Mutating a nanobody against a RelE/ParE family toxin

The surface covered by this nanobody is mostly helical, with a loop and some strand residues at its margins, and it mixes hydrophobic side chains with acidic and basic ones. It belongs to a RelE/ParE family toxin from a type II toxin-antitoxin system of Cytophagia.

The target sequence, which may be one domain of the protein, is: MNYKIELHPESVIDLEQAFEWYEFKKKGLGKALVLEFDKSLERIRLYPQHYQVIDFGLQAVLLKKFPYKVIFKLLDSKIVVLAIFHQKRNPKRLKRRL

The starting nanobody is: QVQLVQSGGGLVQAGGSLRLSCAASVRGRVILIMGWYRQAPGKQRELVADITGGGITNYADSGKGRFTISRDNAKNTVYLQMNRLKPEDTAVYYCHALVIGYGAAEAWGQGTQVTVSS

Co-folded model of the target and the binder:
């Protein structure tokens, strides 16, 4: 288990926007989202083959406690996080991040 | 390992200004949020302001309109410009970072005293 985690710049923006949206709703929720995202990254790094394959050879996992998906690409030595989307969001924009 | 080193602070008269700085050292991690908290004697630590890497800011009511947070991503440094200071702004100010990529971590600076005399 030696996968490196890389975050696509747009996925960092996705996370920042989600953080601020939840902090606006209730102080502390944005932080909880970020902590749950980080736990999901560790699970993905340990067992990346376990997660649902979606279009374009990408994989996705729904965050616990939050209606967001982490969308990532598994490569030989690394995992690239491409997006952090609300579960209802149309994934058509993912092509620009490939 | 994330280390936050603060500078600035000190004694100032009411109505004056101070600028706080905090530089982060990180290795292979993304600093998602940087910000400032303060703790007055006998009170709990409270948020003053925070800022994302993209420049989205959030201010507590107590300093809104008087304080400005900014961030230099190239230097991993966050600044707090405090204007029109009041005696009630007297506190220890702490830099804070929320860091991701190989385990989430909160990092805290050492604290700096700000004292506003009337």
């Amino acid at each position: 288990m030696n996968y490196k985690i890389e975050l696509h710049p747009e996925s960092v923006i996705d996370l920042e926007q989600a953080f601020e949206w939840y902090e606006f709703k209730k102080k502390g929720l944005g932080k909880a989202l970020v902590l749950e995202f980080d736990k999901s990254l560790e699970r993905i790094r340990l067992y990346p083959q376990h997660y649902q394959v979606i279009d374009f050879g990408l994989q996705a996992v729904l965050l616990k406690k939050f209606p967001y998906k982490v969308i990532f690409k598994l490569l030989d030595s690394k995992i690239v996080v491409l997006a952090i989307f609300h579960q209802k969001r149309n994934p058509k924009r993912l092509k620009r991040r490939l | 390992q994330v280390q936050l080193v603060q500078s600035g602070g000190g004694l100032v008269q009411a109505g004056g200004s101070l600028r706080l700085s905090c530089a982060a050292s990180v290795r292979g991690r993304v600093i998602l949020i940087m910000g400032w908290y303060r703790q007055a004697p006998g009170k709990q630590r409270e948020l003053v302001a925070d800022i994302t890497g993209g420049g989205i800011t959030n201010y507590a009511d107590s300093g809104k309109g008087r304080f400005t947070i900014s961030r230099d991503n190239a230097k991993n440094t966050v600044y707090l410009q405090m204007n029109r200071l009041k005696p009630e702004d007297t506190a220890v100010y702490y830099c804070h970072a929320l860091v991701i990529g190989y385990g989430a971590a909160e990092a805290w600076g050492q604290g700096t005293q700000v004292t506003v005399s009337s």

Residues are numbered sequentially along each chain, not by an antibody scheme, and CDR1, CDR2 and CDR3 are the nanobody's variable binding loops. All structures and binding effects described here are computed predictions, not measurements. Every mutation is in the nanobody, and each mutant is built from and compared with the incumbent, the best design so far.

The first mutant combines Leu32→Met and Ile33→Tyr in CDR1 with Ala104→Tyr in CDR3. Leu32 lies against the target's Leu15, Glu16 and Val34, Ile33 against its Phe19, and Ala104 against its Asp38, with a backbone hydrogen bond. The modelled interaction gets weaker, and the starting design stays. The new residues keep those contacts, while Met32 also reaches target Phe19 and Tyr104 reaches target Leu35. CDR2 rearranges its contacts too, so the extra bulk may disturb the fit, but no single mutation can be blamed.

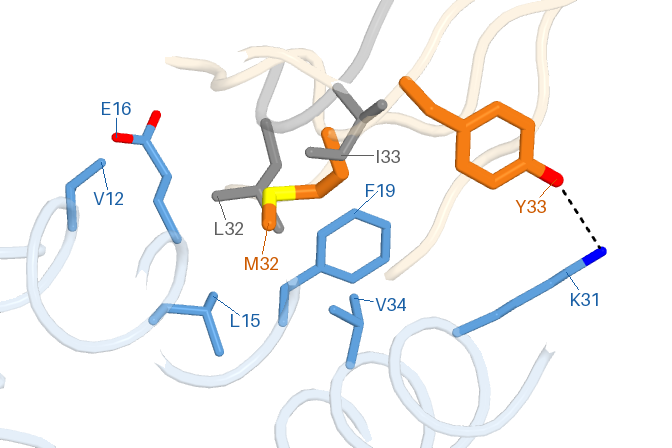
Leu32→Met and Ile33→Tyr near target Leu15, Glu16, Phe19 and Val34, with old side chains in gray, new ones in orange and target residues in blue. Throughout, dashed lines are the polar contacts of just the one model drawn; only those that persist from model to model count as bonds in the text.

Ile33→Glu puts a negative charge on the CDR1 residue that touches target Phe19. The modelled interface improves, and this mutant becomes the incumbent. The pose shifts, and Glu33 keeps the contact with Phe19 while forming a salt bridge to Lys27 in a target loop. The nanobody's Asp50 also pairs with Lys27 and leaves the like-charged target Glu20. These attractions probably outweigh the cost of placing Glu33 near the target's Glu23.

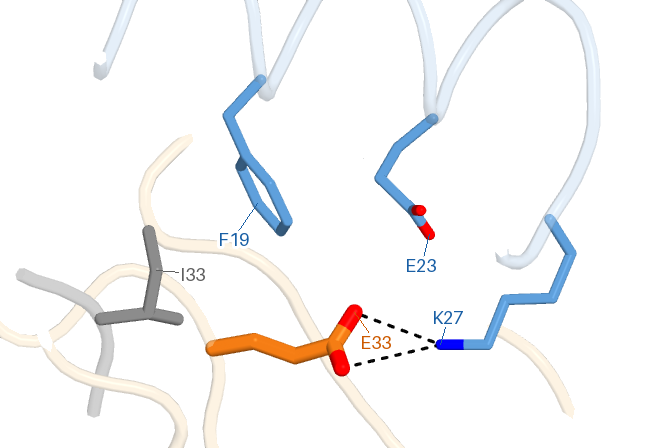
Ile33→Glu with target Phe19, Glu23 and Lys27.

Gly53→Arg adds a long, basic side chain in CDR2, where the glycine backbone now hydrogen-bonds to target Glu20. The mutant ranks about level with the incumbent and is not kept. Arg53 makes a salt bridge to target Glu16, but the hydrogen bonds to Glu20 from nanobody positions 52 and 53 disappear, along with some nearby packing. Gains and losses may simply cancel.

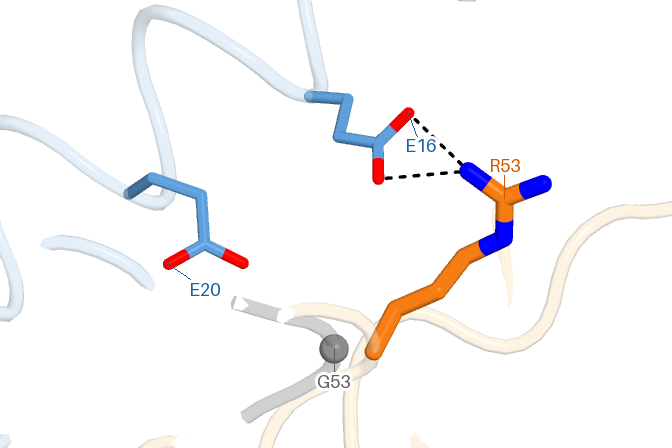
Gly53→Arg with target Glu16 and Glu20.

Met34→Phe changes a CDR1 residue that has no steady contact with the target. The modelled interaction is essentially unchanged, so methionine stays. Phe34 finds no lasting partner either, which probably explains the small effect.

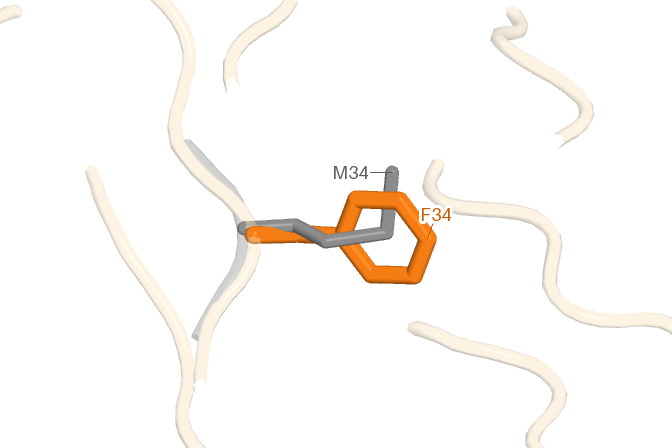
Met34→Phe, with no target residue close enough to draw.

Thr52→Asn alters a CDR2 residue that rests on target Phe19 and hydrogen-bonds to target Glu20. The ranking hardly moves, and the incumbent stands. Asn52 has no steady contact, and the neighbouring glycines lose their backbone bonds to Glu20. New CDR3 contacts with target Leu35 and Asp38 may compensate.

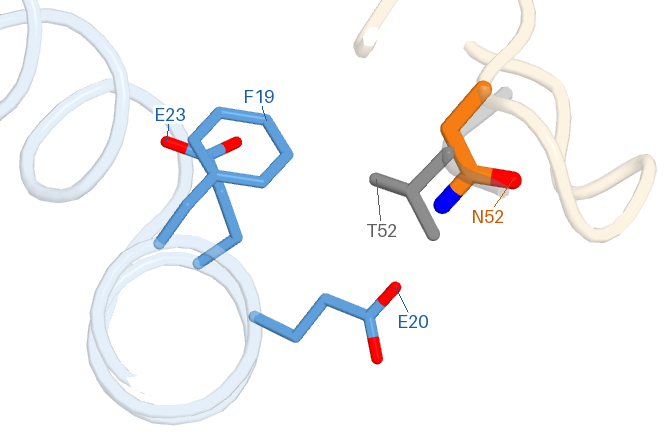
Thr52→Asn with target Phe19, Glu20 and Glu23.

Leu98→Ser, Gly103→Asp and Glu106→Leu arrive together in CDR3. Leu98 lies against the target's Phe19 and Lys31, the Gly103 backbone bonds to its Asp38, and Glu106 forms a salt bridge with its Lys31. The modelled interface deteriorates sharply, and the mutant is dropped. Ser98 only grazes Lys31, and the other new residues hold no steady contact, although nanobody Glu33 picks up a bridge to Lys31. Lost hydrophobic cover, an acid introduced near Asp38 and the broken bridge from position 106 are all possible causes.

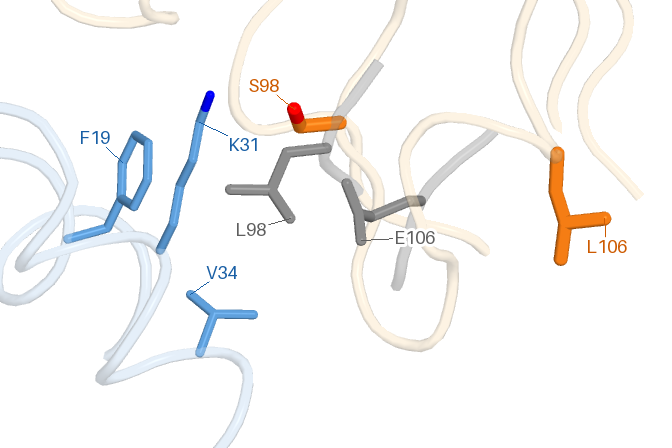
Leu98→Ser and Glu106→Leu with target Phe19, Lys31 and Val34.

Glu106→Leu alone changes just the CDR3 residue that pairs with target Lys31. This mutant ranks about the same as the incumbent, which is retained. Leu106 makes no steady contact, so the bridge seems dispensable, as surface ion pairs competing with water often are. The previous loss therefore points to Leu98→Ser, Gly103→Asp or the combination.

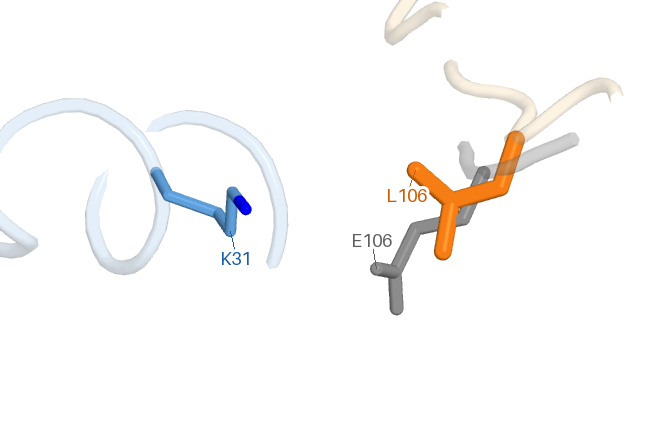
Glu106→Leu with target Lys31.

The next mutant joins Thr52→Asn with Tyr102→Glu and Ala105→Gln in CDR3. Thr52 contacts target Phe19 and Glu20. Tyr102 lies against the target's Ile5, Leu41, Glu42 and Arg45, hydrogen-bonding to the last two, while Ala105 just brushes its Val34 and Leu35. The modelled interaction gets stronger, and all three mutations are carried forward. Asn52 hydrogen-bonds to Glu20, Glu102 only skims target Lys4, Ile5 and Leu41, and Gln105 has no steady partner. Elsewhere, nanobody Ile100, Ala104 and Glu106 gain contacts with target Val12, Val34 and Leu35, respectively. CDR3 may be settling better onto the helices. Thr52→Asn alone made little difference, but the shares of the three mutations cannot be separated.

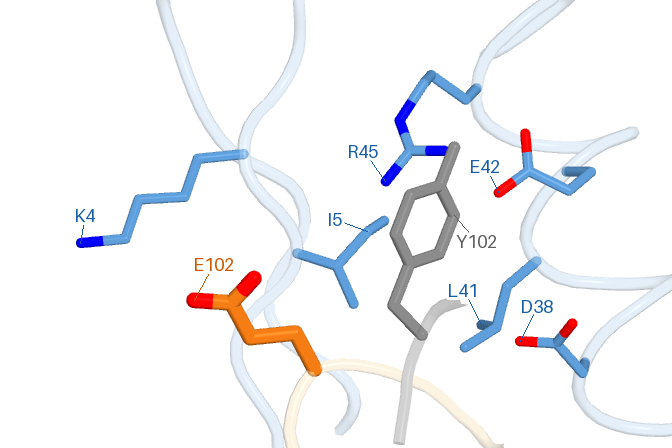
Tyr102→Glu with target Lys4, Ile5, Leu41, Glu42 and Arg45.

Asn52→Thr, Gly53→Asp and Glu102→Arg replace the residue bonded to target Glu20, a glycine just within reach of it, and the glutamate near target Lys4, Ile5 and Leu41. The mutant ranks lower and is set aside. It binds in a different modelled pose, with Thr52 bonded to target Asp38 and the Arg102 backbone to target Glu16 and Glu20. CDR2 and CDR3 have roughly traded helices, perhaps because the new charges suit the old orientation poorly.

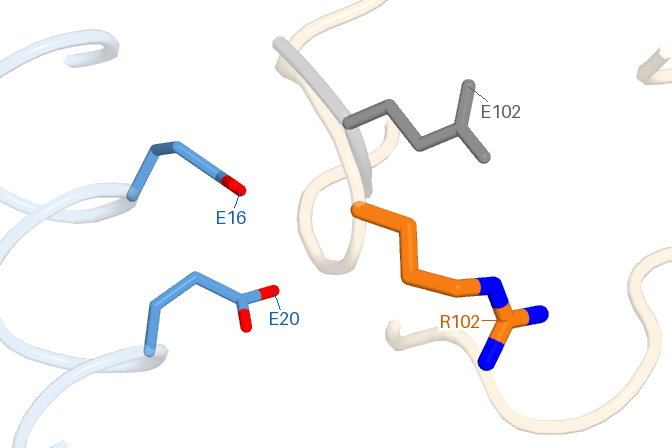
Glu102→Arg with target Glu16 and Glu20, the incumbent laid onto the mutant's pose.

Glu33→Tyr puts an aromatic ring in place of the CDR1 acid that touches target Phe19, sits near target Glu23 and bridges to target Lys27. The modelled interaction gets much weaker, so Glu33 stays. Tyr33 still meets Phe19, but the pose shifts and its bridge is gone. Nanobody Asp50 and Asn58 also lose hold of Lys27. Together with the gain from Ile33→Glu, this suggests that a charge here anchors the whole cluster around the lysine.

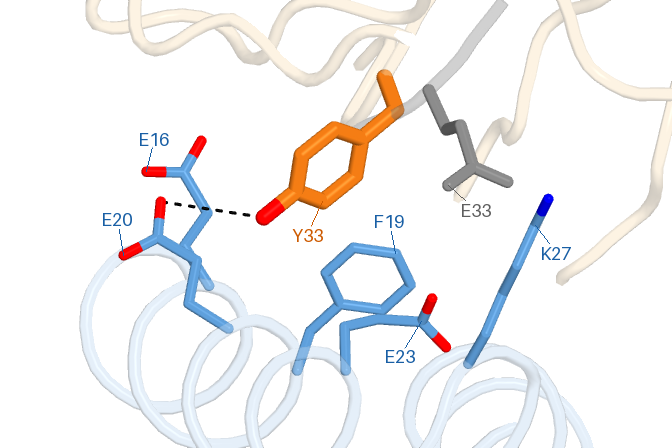
Glu33→Tyr with target Phe19, Glu23 and Lys27.

Another mutant combines Glu33→Tyr with Asp50→Tyr and Gly53→Gln. Glu33 and Asp50 are the acids paired with target Lys27, and Gly53 lightly touches target Glu20. It ranks far lower and is discarded. The prediction settles on no reliable placement, so new contacts cannot be read. Losing the lysine's charged partners is a plausible cause, though Glu33→Tyr is already very damaging by itself.

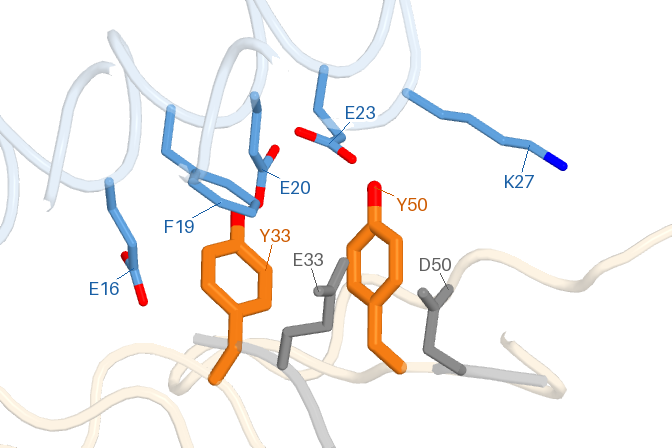
Glu33→Tyr and Asp50→Tyr with target Phe19, Glu23 and Lys27.

Gly53→Pro swaps the flexible CDR2 residue beside target Glu20 for a rigid one. The modelled interface deteriorates, leaving the incumbent in place. Pro53 has no steady contact, and so small a change in contacts does not explain the result. Proline restricts the backbone and lacks an amide hydrogen, either of which might trouble this loop.

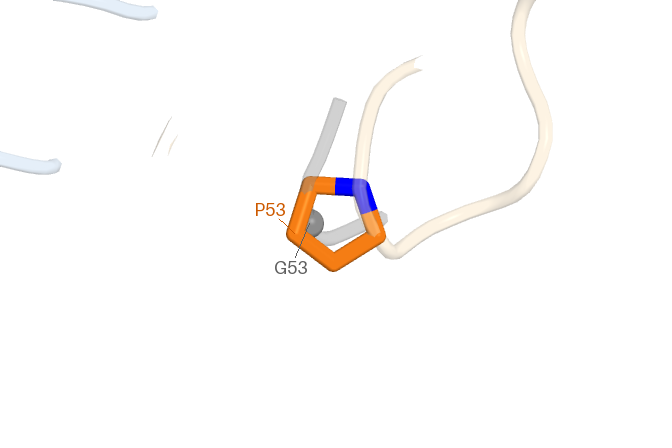
Gly53→Pro, with no target residue near enough to show.

Val30→Ile in CDR1 comes with Leu98→Tyr and Ile100→Pro in CDR3. Val30 touches the target's Val12, Leu98 covers its Phe19, Lys31 and Val34, and Ile100 covers its Val12 and Leu15. The mutant falls far down the ranking and is not kept. No trustworthy arrangement of the complex emerges. A larger ring and a backbone constraint could both upset the hydrophobic centre, but their effects are not isolated.

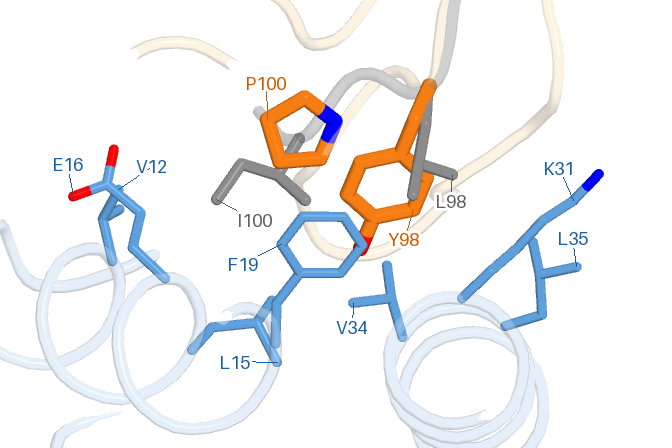
Leu98→Tyr and Ile100→Pro near target Val12, Leu15, Phe19, Lys31 and Val34, the mutant laid onto the incumbent's pose.

Leu98→Phe enlarges the CDR3 side chain that lies against target Phe19, Lys31 and Val34. The modelled interaction gets weaker, and leucine remains. Phe98 keeps those partners and adds target Leu35, yet nanobody Ile100, Ala104 and Glu106 lose contact with target Val12, Val34 and Lys31, respectively. The ring may prop the rest of the loop away from the surface. One residue can touch more while the interface as a whole fits less well.

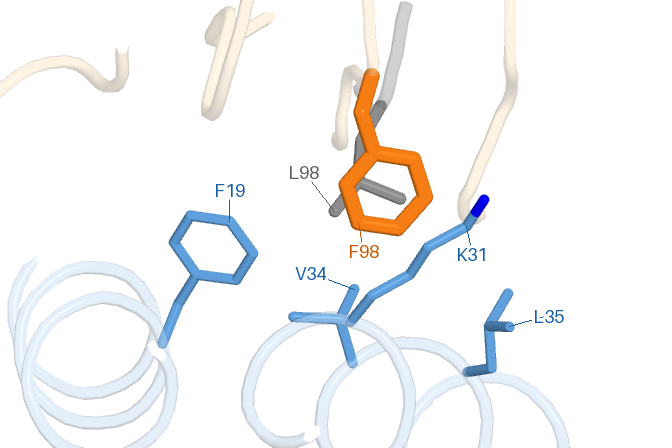
Leu98→Phe with target Phe19, Lys31, Val34 and Leu35.

Ile100→Leu, Gly101→Phe and Ala104→Tyr all fall in CDR3. Ile100 sits on target Val12 and Leu15, Gly101 brushes target Leu7, and Ala104 meets target Val34 and Asp38, bonding to the latter through its backbone. The modelled interface deteriorates greatly, and none is adopted. Leu100 retains only Leu15, Phe101 finds no steady partner, and Tyr104 adds target Leu35. Nanobody Leu98 and Glu106 lose contacts as well, suggesting a loop displaced by bulk, though the responsible mutation is uncertain.

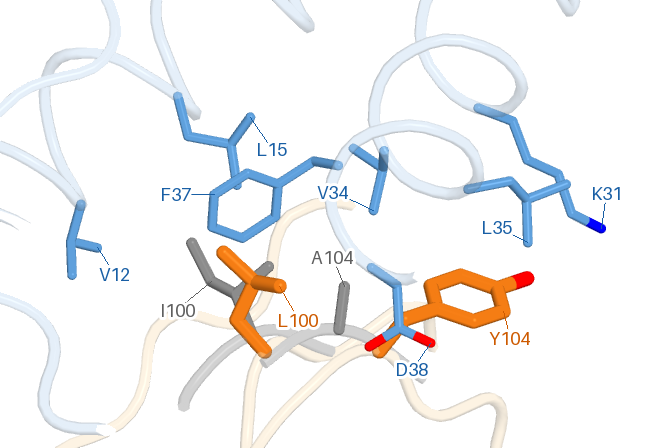
Ala104→Tyr and Ile100→Leu with target Val12, Leu15, Val34, Leu35 and Asp38.

Asn58→Ser shortens a CDR2 side chain that leans on target Lys27. There is no clear change in rank, and asparagine stays. Ser58 scarcely reaches the lysine, so this uncharged contact appears to contribute little.

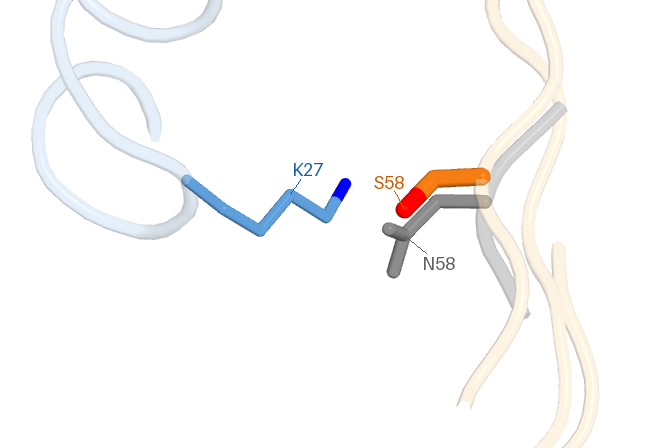
Asn58→Ser with target Lys27.

Ile100→Gln makes the CDR3 residue over target Val12 and Leu15 polar. The mutant ranks far lower, so Ile100 is retained. Its position on the target cannot be predicted with confidence. A likely reason is that an amide gives up water to sit on a hydrophobic patch and receives few hydrogen bonds in return.

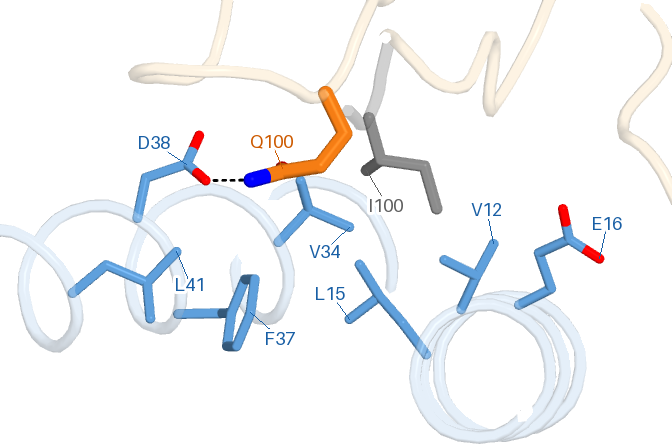
Ile100→Gln with target Val12, Leu15, Val34 and Phe37.

Asp50→Tyr, now by itself, replaces the CDR2 acid paired with target Lys27. The modelled interaction gets far weaker, and the incumbent holds. Tyr50 lies along Lys27 and hydrogen-bonds to target Glu23, but it cannot form a salt bridge, and nanobody Glu33 loses its own. As with Glu33→Tyr, replacing one acid dislodges the other, which suggests that they work as a unit.

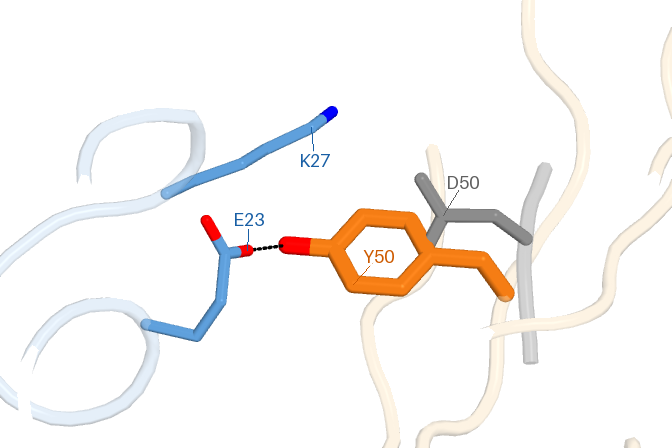
Asp50→Tyr with target Glu23 and Lys27.

Gly53→Arg returns in a background that now carries Asn52, Glu102 and Gln105, and in which the glycine makes only slight contact with target Glu20. The modelled interface improves, and this mutant becomes the incumbent. Arg53 lies against target Glu16 and forms a salt bridge with it, as it did before, but now the other contacts survive. The same bridge probably pays off here because the glycine has no hydrogen bond left to lose and Asn52 keeps its bond to Glu20.

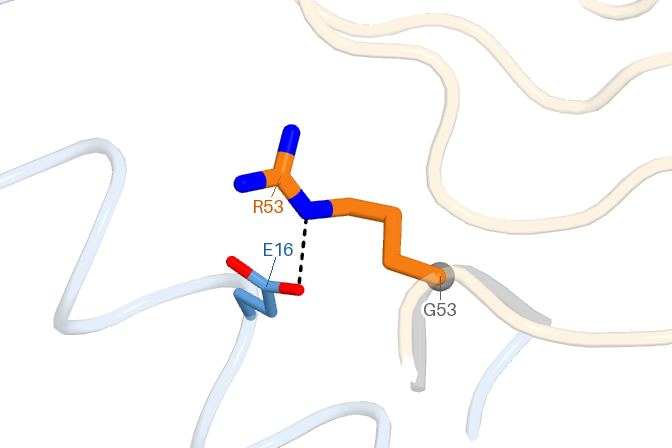
Gly53→Arg with target Glu16.

This is the best design overall. It carries Ile33→Glu, Thr52→Asn, Gly53→Arg, Tyr102→Glu and Ala105→Gln, ranks far higher than the starting nanobody, and has a confidently predicted interface.

Its sequence is: QVQLVQSGGGLVQAGGSLRLSCAASVRGRVILEMGWYRQAPGKQRELVADINRGGITNYADSGKGRFTISRDNAKNTVYLQMNRLKPEDTAVYYCHALVIGEGAQEAWGQGTQVTVSS

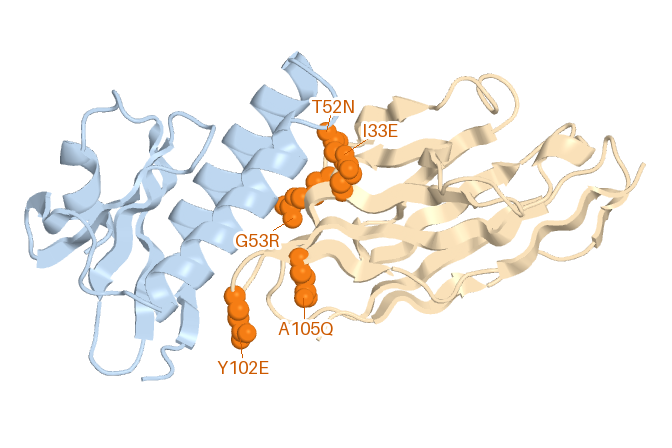
The whole final complex, with the target in pale blue, the nanobody in pale orange and the side chains that differ from the start as orange spheres.

Against this target, the predictions favor a closely fitted hydrophobic centre with complementary charges around it. The target's Val12, Leu15, Phe19 and Val34 are covered by the nanobody's aliphatic Val30, Leu32, Leu98 and Ile100. The evidence is clearest for keeping leucine over phenylalanine at 98 and isoleucine over glutamine at 100. Small Ala104 holds a backbone bond to target Asp38, and both mutants with tyrosine there rank lower, though each carries other mutations.

Around that centre, the predictions favor acids at nanobody positions 33 and 50 facing target Lys27, and arginine at 53 facing target Glu16, in a background where Asn52 bonds to target Glu20. Nanobody positions 34, 58 and 106 tolerate the single substitutions tried, so not every contact, or even every salt bridge, carries equal weight. The changes to avoid are tyrosine in place of either acid at Lys27, proline at 53, a polar side chain at 100, and extra bulk in CDR3 that gains a local contact at the expense of the loop's overall fit.